Student: What is the starting design, and how does it sit on its target?

The target is a YbjN domain-containing protein from Acidithiobacillaceae: MNHVEVVEKLFMELEWEAKMLPDYPVMTCALQVPNGTLDIFCHVHADRERILFYLRPQNLDITANKRLAVAEFVTRANYGLSLGNFELDMEDGEINFKTILQAPEAVLSTALLRPYLLLGVETINHYLPGLDKVLAGQETPAAAIKALETGTAVH

The starting design is a 67-residue minibinder: MKKLNLPEEKKDIVRRFAGYLKIQSKEFGEKGKTDEKRLDFFLENSGSYEDALNLLSEMMKEAEEEN

Predicted starting complex, target first:
């Protein structure tokens, strides 16, 4: 199976309703998680033997006056992650979580690909409550991260 | 937004791809930047889900090729 076929098979195995563009190798679906709704994108760069997952919280563009606080939040969240990272565009406030797999067609499988999607989903879901508190002005970025990484919700 | 000839589920799919095109256009620099006005005009006037997806595919290809 080529890279596109493995990605299509992955989404079928997960039973997630996903759509591929007609003549460009990008697939998308929406996923409900405990702490929000995610837009998921999978982009296949077959010539690079590369698959990218972008996970973005729906309807969450960071306003200019919140971007420095969110930049600190995501910088702290990213430190120590084993796979993937948050990205914040300082110009327009777009935020996402990105994972990347680079693998030859001969070794690619849904089993190899699956953790790059599911760990990303778990990670973004874990950090969303802290991001929401920072955006609401209820927590500093440092306090919000400390609460999330010690397993205690902060009020 | 004006009523498009699309069910809400399909409008959501089109909006998701448009958001992704914006992400990818930033990685391709100025040449890859999405003209949001042109995309919005087309989506409001396309009348067809397939036409909207084909436009998005073409805009993705153009953004990539100009890089």
């Amino acid at each position: 199976m080529n890279h596109v076929e493995v990605v299509e098979k992955l989404f079928m195995e997960l039973e997630w309703e996903a759509k591929m563009l007609p003549d460009y190798p990008v697939m998308t679906c929406a996923l409900q998680v405990p702490n929000g709704t995610l837009d998921i994108f999978c982009h296949v760069h077959a010539d690079r033997e590369r698959i990218l997952f972008y996970l973005r919280p729906q309807n969450l563009d960071i306003t200019a006056n919140k971007r420095l606080a969110v930049a600190e939040f995501v910088t702290r969240a990213n430190y120590g992650l084993s796979l993937g990272n948050f990205e914040l565009d300082m110009e327009d406030g777009e935020i996402n979580f990105k994972t990347i797999l680079q693998a030859p067609e001969a070794v690619l499988s849904t089993a190899l690909l699956r953790p790059y999607l599911l760990l990303g989903v778990e990670t973004i879901n874990h950090y969303l409550p802290g991001l929401d508190k920072v955006l609401a002005g209820q927590e500093t970025p440092a306090a919000a991260i400390k609460a999330l990484e010690t397993g205690t919700a902060v009020h | 937004m004006k009523k498009l000839n699309l069910p809400e589920e399909k409008k959501d799919i089109v909006r998701r791809f448009a958001g992704y095109l914006k992400i990818q256009s930033k990685e391709f620099g100025e040449k890859g930047k999405t003209d949001e006005k042109r995309l919005d005009f087309f989506l409001e006037n396309s009348g067809s889900y397939e036409d909207a997806l084909n436009l998005l595919s073409e805009m993705m290809k153009e953004a990539e090729e100009e890089n």

Tutor: All structures and binding effects here are inferred by computation, not observed. The binder's first helix lays R16, F17, Y20 and I23 across the target's strands, around V26, T28, F41 and Y54. From the fourth helix, L53, M60, K61 and E64 meet the target's loop from L21 to Y24.

Student: What does R16→E do in the opening round?

Tutor: Predicted affinity is much lower. R16 hydrogen-bonds to the target's T28 and lies against C29, A30, D39 and F41. With glutamate, no reliable pose emerges, perhaps because a shorter, negative side chain now faces an aspartate.

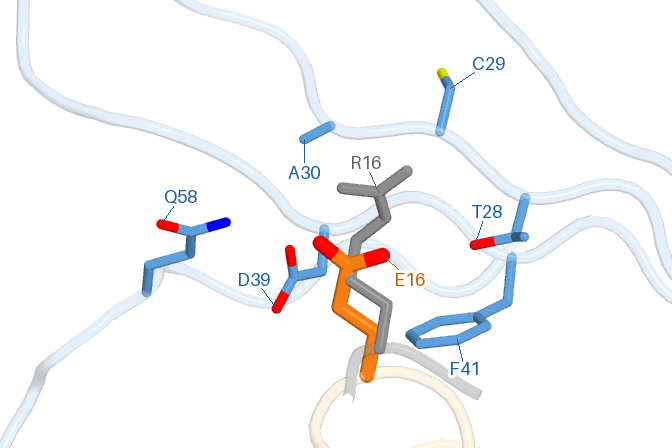
R16→E near the target's T28, D39 and F41, with the old side chain gray, the new one orange and target residues blue. Only one of the repeated predictions is pictured each time, with dashes for its possible hydrogen bonds; only those that persist from model to model count as bonds in the text.

Student: And N54→Q, in the fourth helix?

Tutor: It is predicted to be very damaging. The asparagine only grazes the target's P22, yet glutamine leaves the binder's placement uncertain. So faint a contact doesn't explain that.

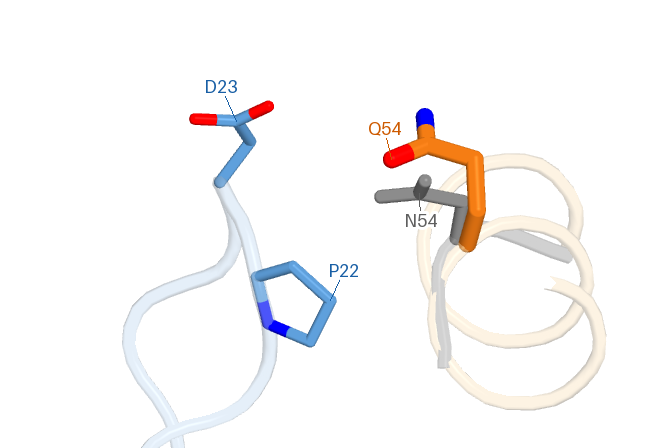
N54→Q beside the target's P22 and D23.

Student: How does Y20→H fare?

Tutor: It ranks better and becomes the baseline. Histidine keeps tyrosine's packing against the target's V26, F41 and Y54 but loses the hydrogen bond to H43. Elsewhere, binder K22 and D35 gain salt bridges to the target's D89 and R56, while K61 loses its bridge to D23. The benefit may lie in those rearrangements.

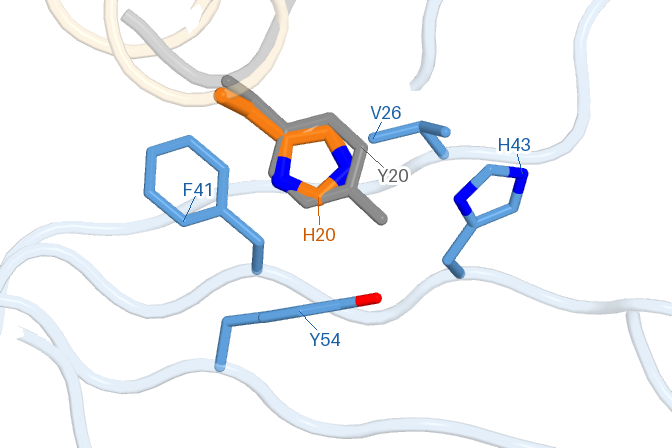
Y20→H among the target's V26, F41, H43 and Y54.

Student: What about G19→F, next door?

Tutor: That is a large predicted loss. Glycine hardly reaches the target's R56, whereas phenylalanine rests against F41, R56 and E94. However, both newly gained salt bridges disappear, which may outweigh the added packing in this design.

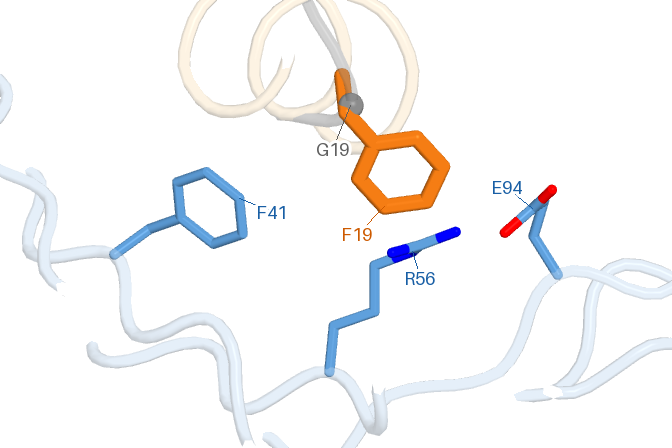
G19→F facing the target's F41, R56 and E94.

Student: Suppose we make N54→K?

Tutor: The binder is predicted to bind far more weakly. Lysine, like asparagine, just brushes the target's P22. Binder Q24 loses a hydrogen bond to the target's Y54, and D35 its bridge to R56, but the link to the substitution is unclear.

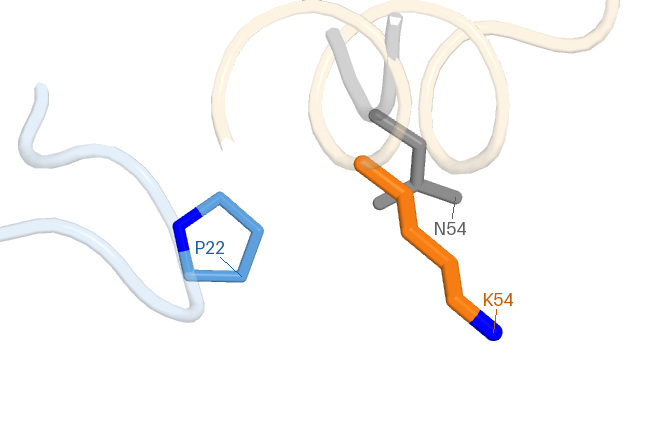
N54→K beside the target's P22.

Student: What happens with M60→F?

Tutor: It ranks far worse. The ring keeps methionine's contacts with the target's L21, Y24 and V26 and adds F41. Meanwhile, binder R16 and Q24 lose hydrogen bonds and D35 its salt bridge, suggesting that this interface accommodates the ring at a cost elsewhere.

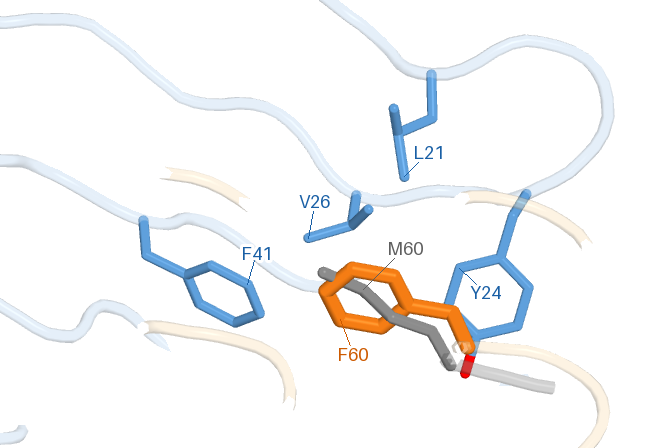
M60→F near the target's L21, Y24, V26 and F41.

Student: How does H20→Y/K37→E/M60→F compare?

Tutor: Predicted affinity is higher, and all three enter the baseline. Y20 regains its hydrogen bond to the target's H43, while F60 covers L21, Y24 and V26 without reaching F41. Position 37, in the third helix, has no lasting target contact either way. F60 may fit better alongside tyrosine than histidine, but no single substitution can take the credit.

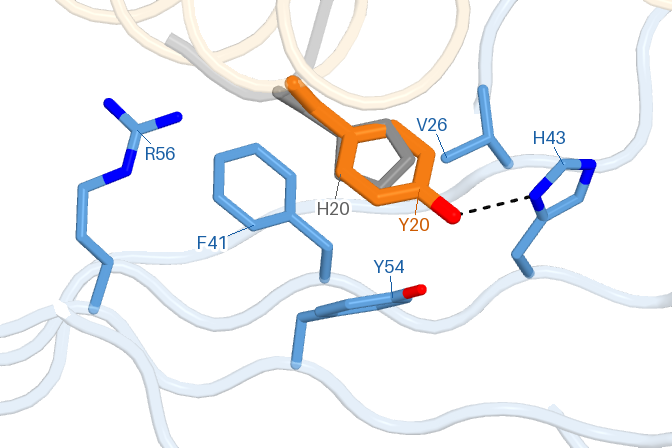
H20→Y near the target's V26, F41, H43 and Y54.

Student: And R16→E/D35→E/L53→K together?

Tutor: They bring a large predicted loss. E16 still hydrogen-bonds to the target's T28, but gives up arginine's packing and sits near the negative D39. E35 loses aspartate's bridge to the target's R56, and K53 keeps leucine's contact with P22 but not L21. Any of these could contribute.

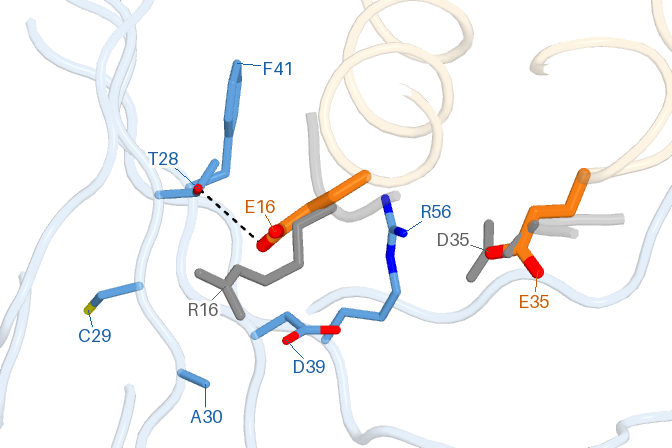
R16→E and D35→E with the target's T28, D39, F41 and R56.

Student: What does L53→V do alone?

Tutor: Predicted affinity is far lower. Valine touches the target's P22 but no longer L21, and the binder shifts, drawing R16 off the target's A30 and D39. Leucine's longer hydrophobic side chain probably helps fix the binder's position.

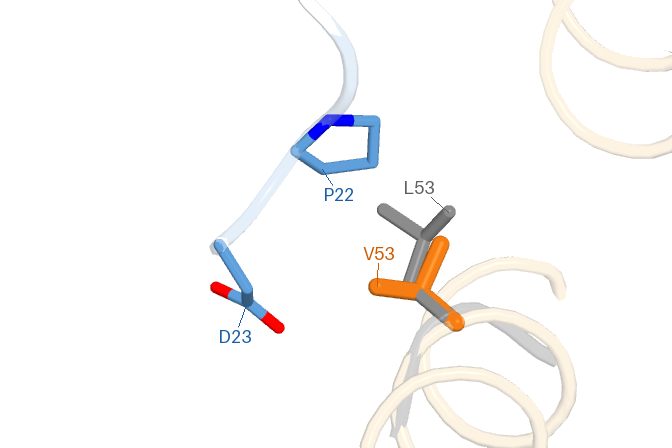
L53→V near the target's P22 and D23, with the old binder laid onto the new pose.

Student: What about N54→A?

Tutor: It is predicted to be tolerated, with little change, so the baseline stays. Alanine gives up the faint touch on the target's P22, which seems dispensable. Length may be the trouble with glutamine and lysine, though those come on earlier baselines.

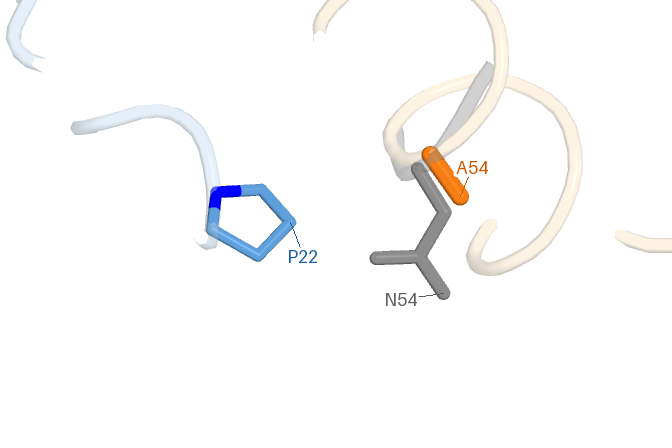
N54→A beside the target's P22.

Student: How does G19→F fare on the present baseline?

Tutor: Here it is predicted to be advantageous, and it is carried forward. Glycine only skims the target's R56 and E94, while phenylalanine lies against both, plus F41 and Y54. Binder K22 loses salt bridges to D89 and E94, but the packing apparently compensates. With Y20, E37 and F60 present, the same substitution has the opposite outcome.

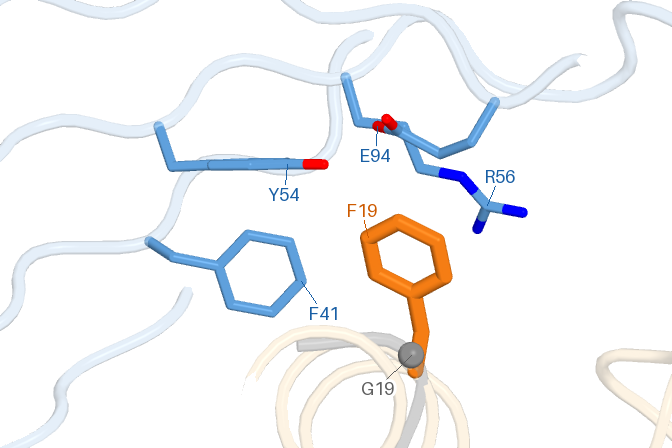
G19→F among the target's F41, Y54, R56 and E94.

Student: What follows from Y20→L/F60→N/E64→D?

Tutor: The design ranks much worse. L20 retains only the target's V26, losing F41, H43 and Y54. N60 keeps Y24 but loses L21, and D64 trades Y24 for hydrogen bonds to H45 and R48 as the binder moves. Removing two aromatic rings plausibly loosens the fit, although the effects can't be separated.

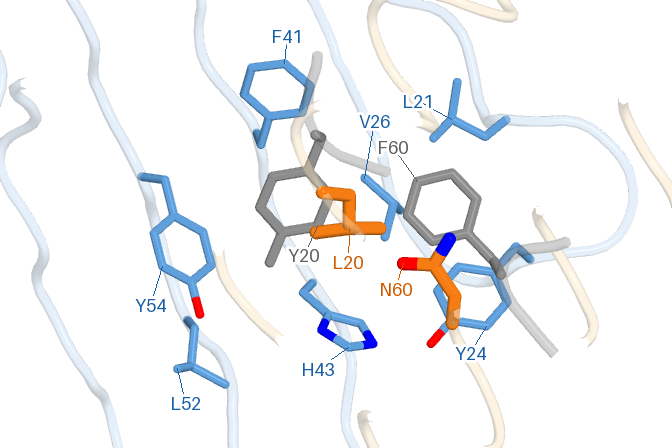
Y20→L and F60→N near the target's L21, Y24, V26 and F41.

Student: And R16→W/Y20→Q/S57→H?

Tutor: That combination is predicted to be severely damaging. It replaces the binder's hydrogen-bonding partners for the target's T28 and H43, and enlarges a small residue lying against D23. No dependable pose remains, so the new contacts are unknown.

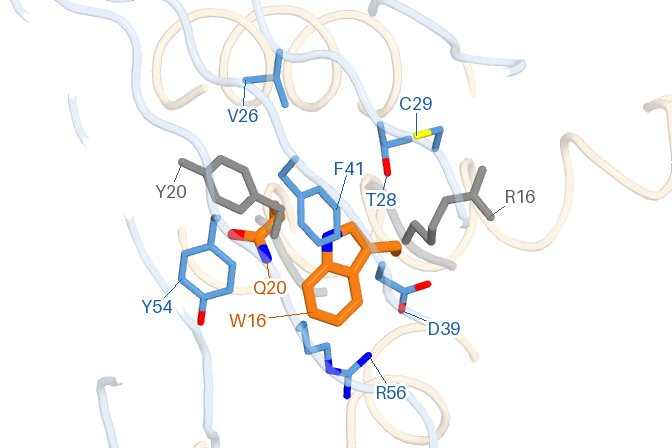
R16→W and Y20→Q, laid onto the earlier pose, near the target's T28, D39, F41 and Y54.

Student: What does F17→N change?

Tutor: The binder is predicted to bind more weakly. Phenylalanine spans the target's K19, L21, V26, M27 and T28, whereas asparagine reaches only L21. Binder R16 also lets go of T28. A small polar group seems a poor cover for this largely nonpolar patch.

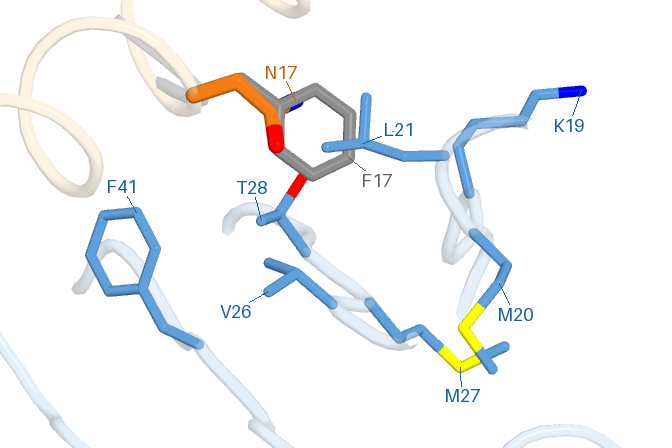
F17→N facing the target's K19, L21, V26 and T28.

Student: What about Y49→Q, in the fourth helix?

Tutor: Predicted affinity is much lower. Tyrosine scarcely meets the target's K19, yet the glutamine variant has no trustworthy pose. The contacts don't account for this, though the ring might support the binder's own fold.

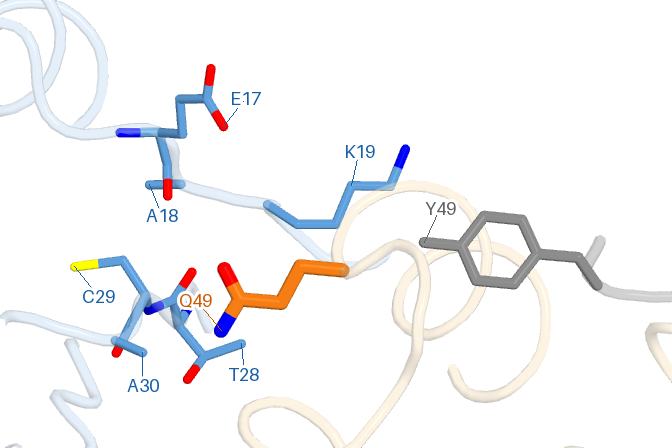
Y49→Q, laid onto the earlier pose, near the target's E17, A18 and K19.

Student: How does F19→W compare?

Tutor: It ranks about the same, and F19 stays. Tryptophan keeps the target's F41, R56 and E94, adds N96 and hydrogen-bonds to E94. Both it and binder I23 lose touch with the target's Y54, so the changes may cancel.

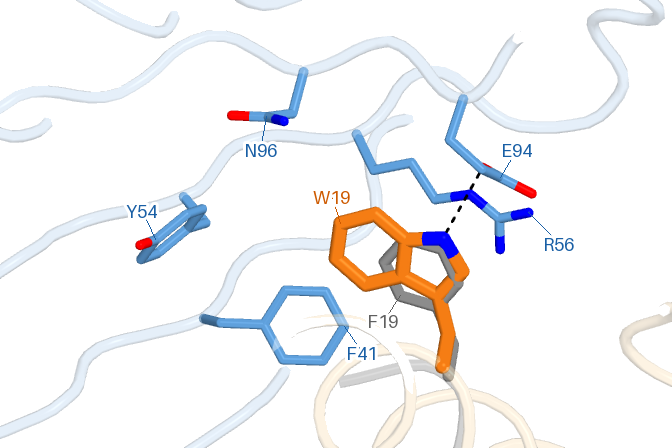
F19→W among the target's F41, Y54, R56, E94 and N96.

Student: And E30→K, in the second helix?

Tutor: Predicted affinity is essentially unchanged, and the baseline stands. Neither side chain holds a contact with the target, which probably explains why reversing the charge matters so little.

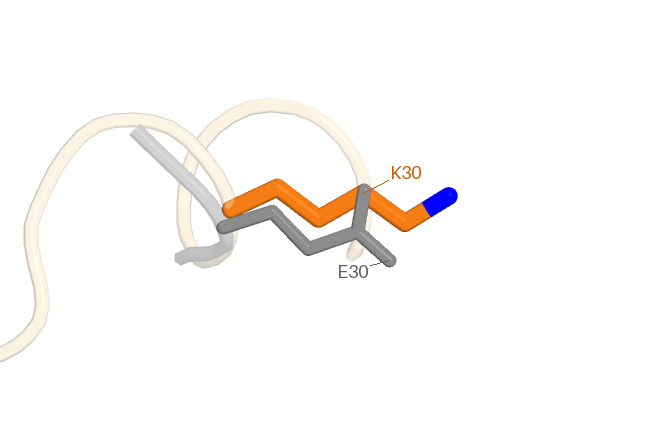
E30→K, with no target residue close enough to draw.

Student: Which design is best overall?

Tutor: The one from round eleven, which differs from the start by G19→F/K37→E/M60→F. It is predicted to bind far more tightly than the start, with a confidently modelled interface.

Its sequence is: MKKLNLPEEKKDIVRRFAFYLKIQSKEFGEKGKTDEERLDFFLENSGSYEDALNLLSEMFKEAEEEN

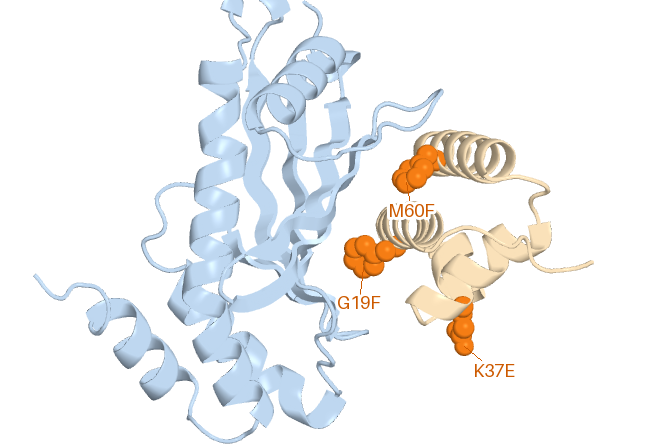
The final complex, with the target pale blue, the binder pale orange and side chains that differ from the start as orange spheres.

Student: So what does this target want from a binder?

Tutor: The predictions favor a first helix that covers the target's strands with large side chains. That means arginine at binder position 16, by the target's T28 and D39, and phenylalanine at 17, over L21 and V26. Position 20 suits a ring against the target's V26, F41 and Y54. With Y20, E37 and F60 in place, position 19 suits phenylalanine or tryptophan against the target's F41, R56 and E94.

Along the target's loop, they favor leucine at binder position 53 and a hydrophobic residue at 60, against L21. They disfavor an acid at 16, a small polar residue at 17, valine at 53, glutamine at 49, and glutamine or lysine at 54. The rings at 19 and 60 are favored only in combination with the right surroundings, since each is predicted to be damaging when added alone to the H20 design.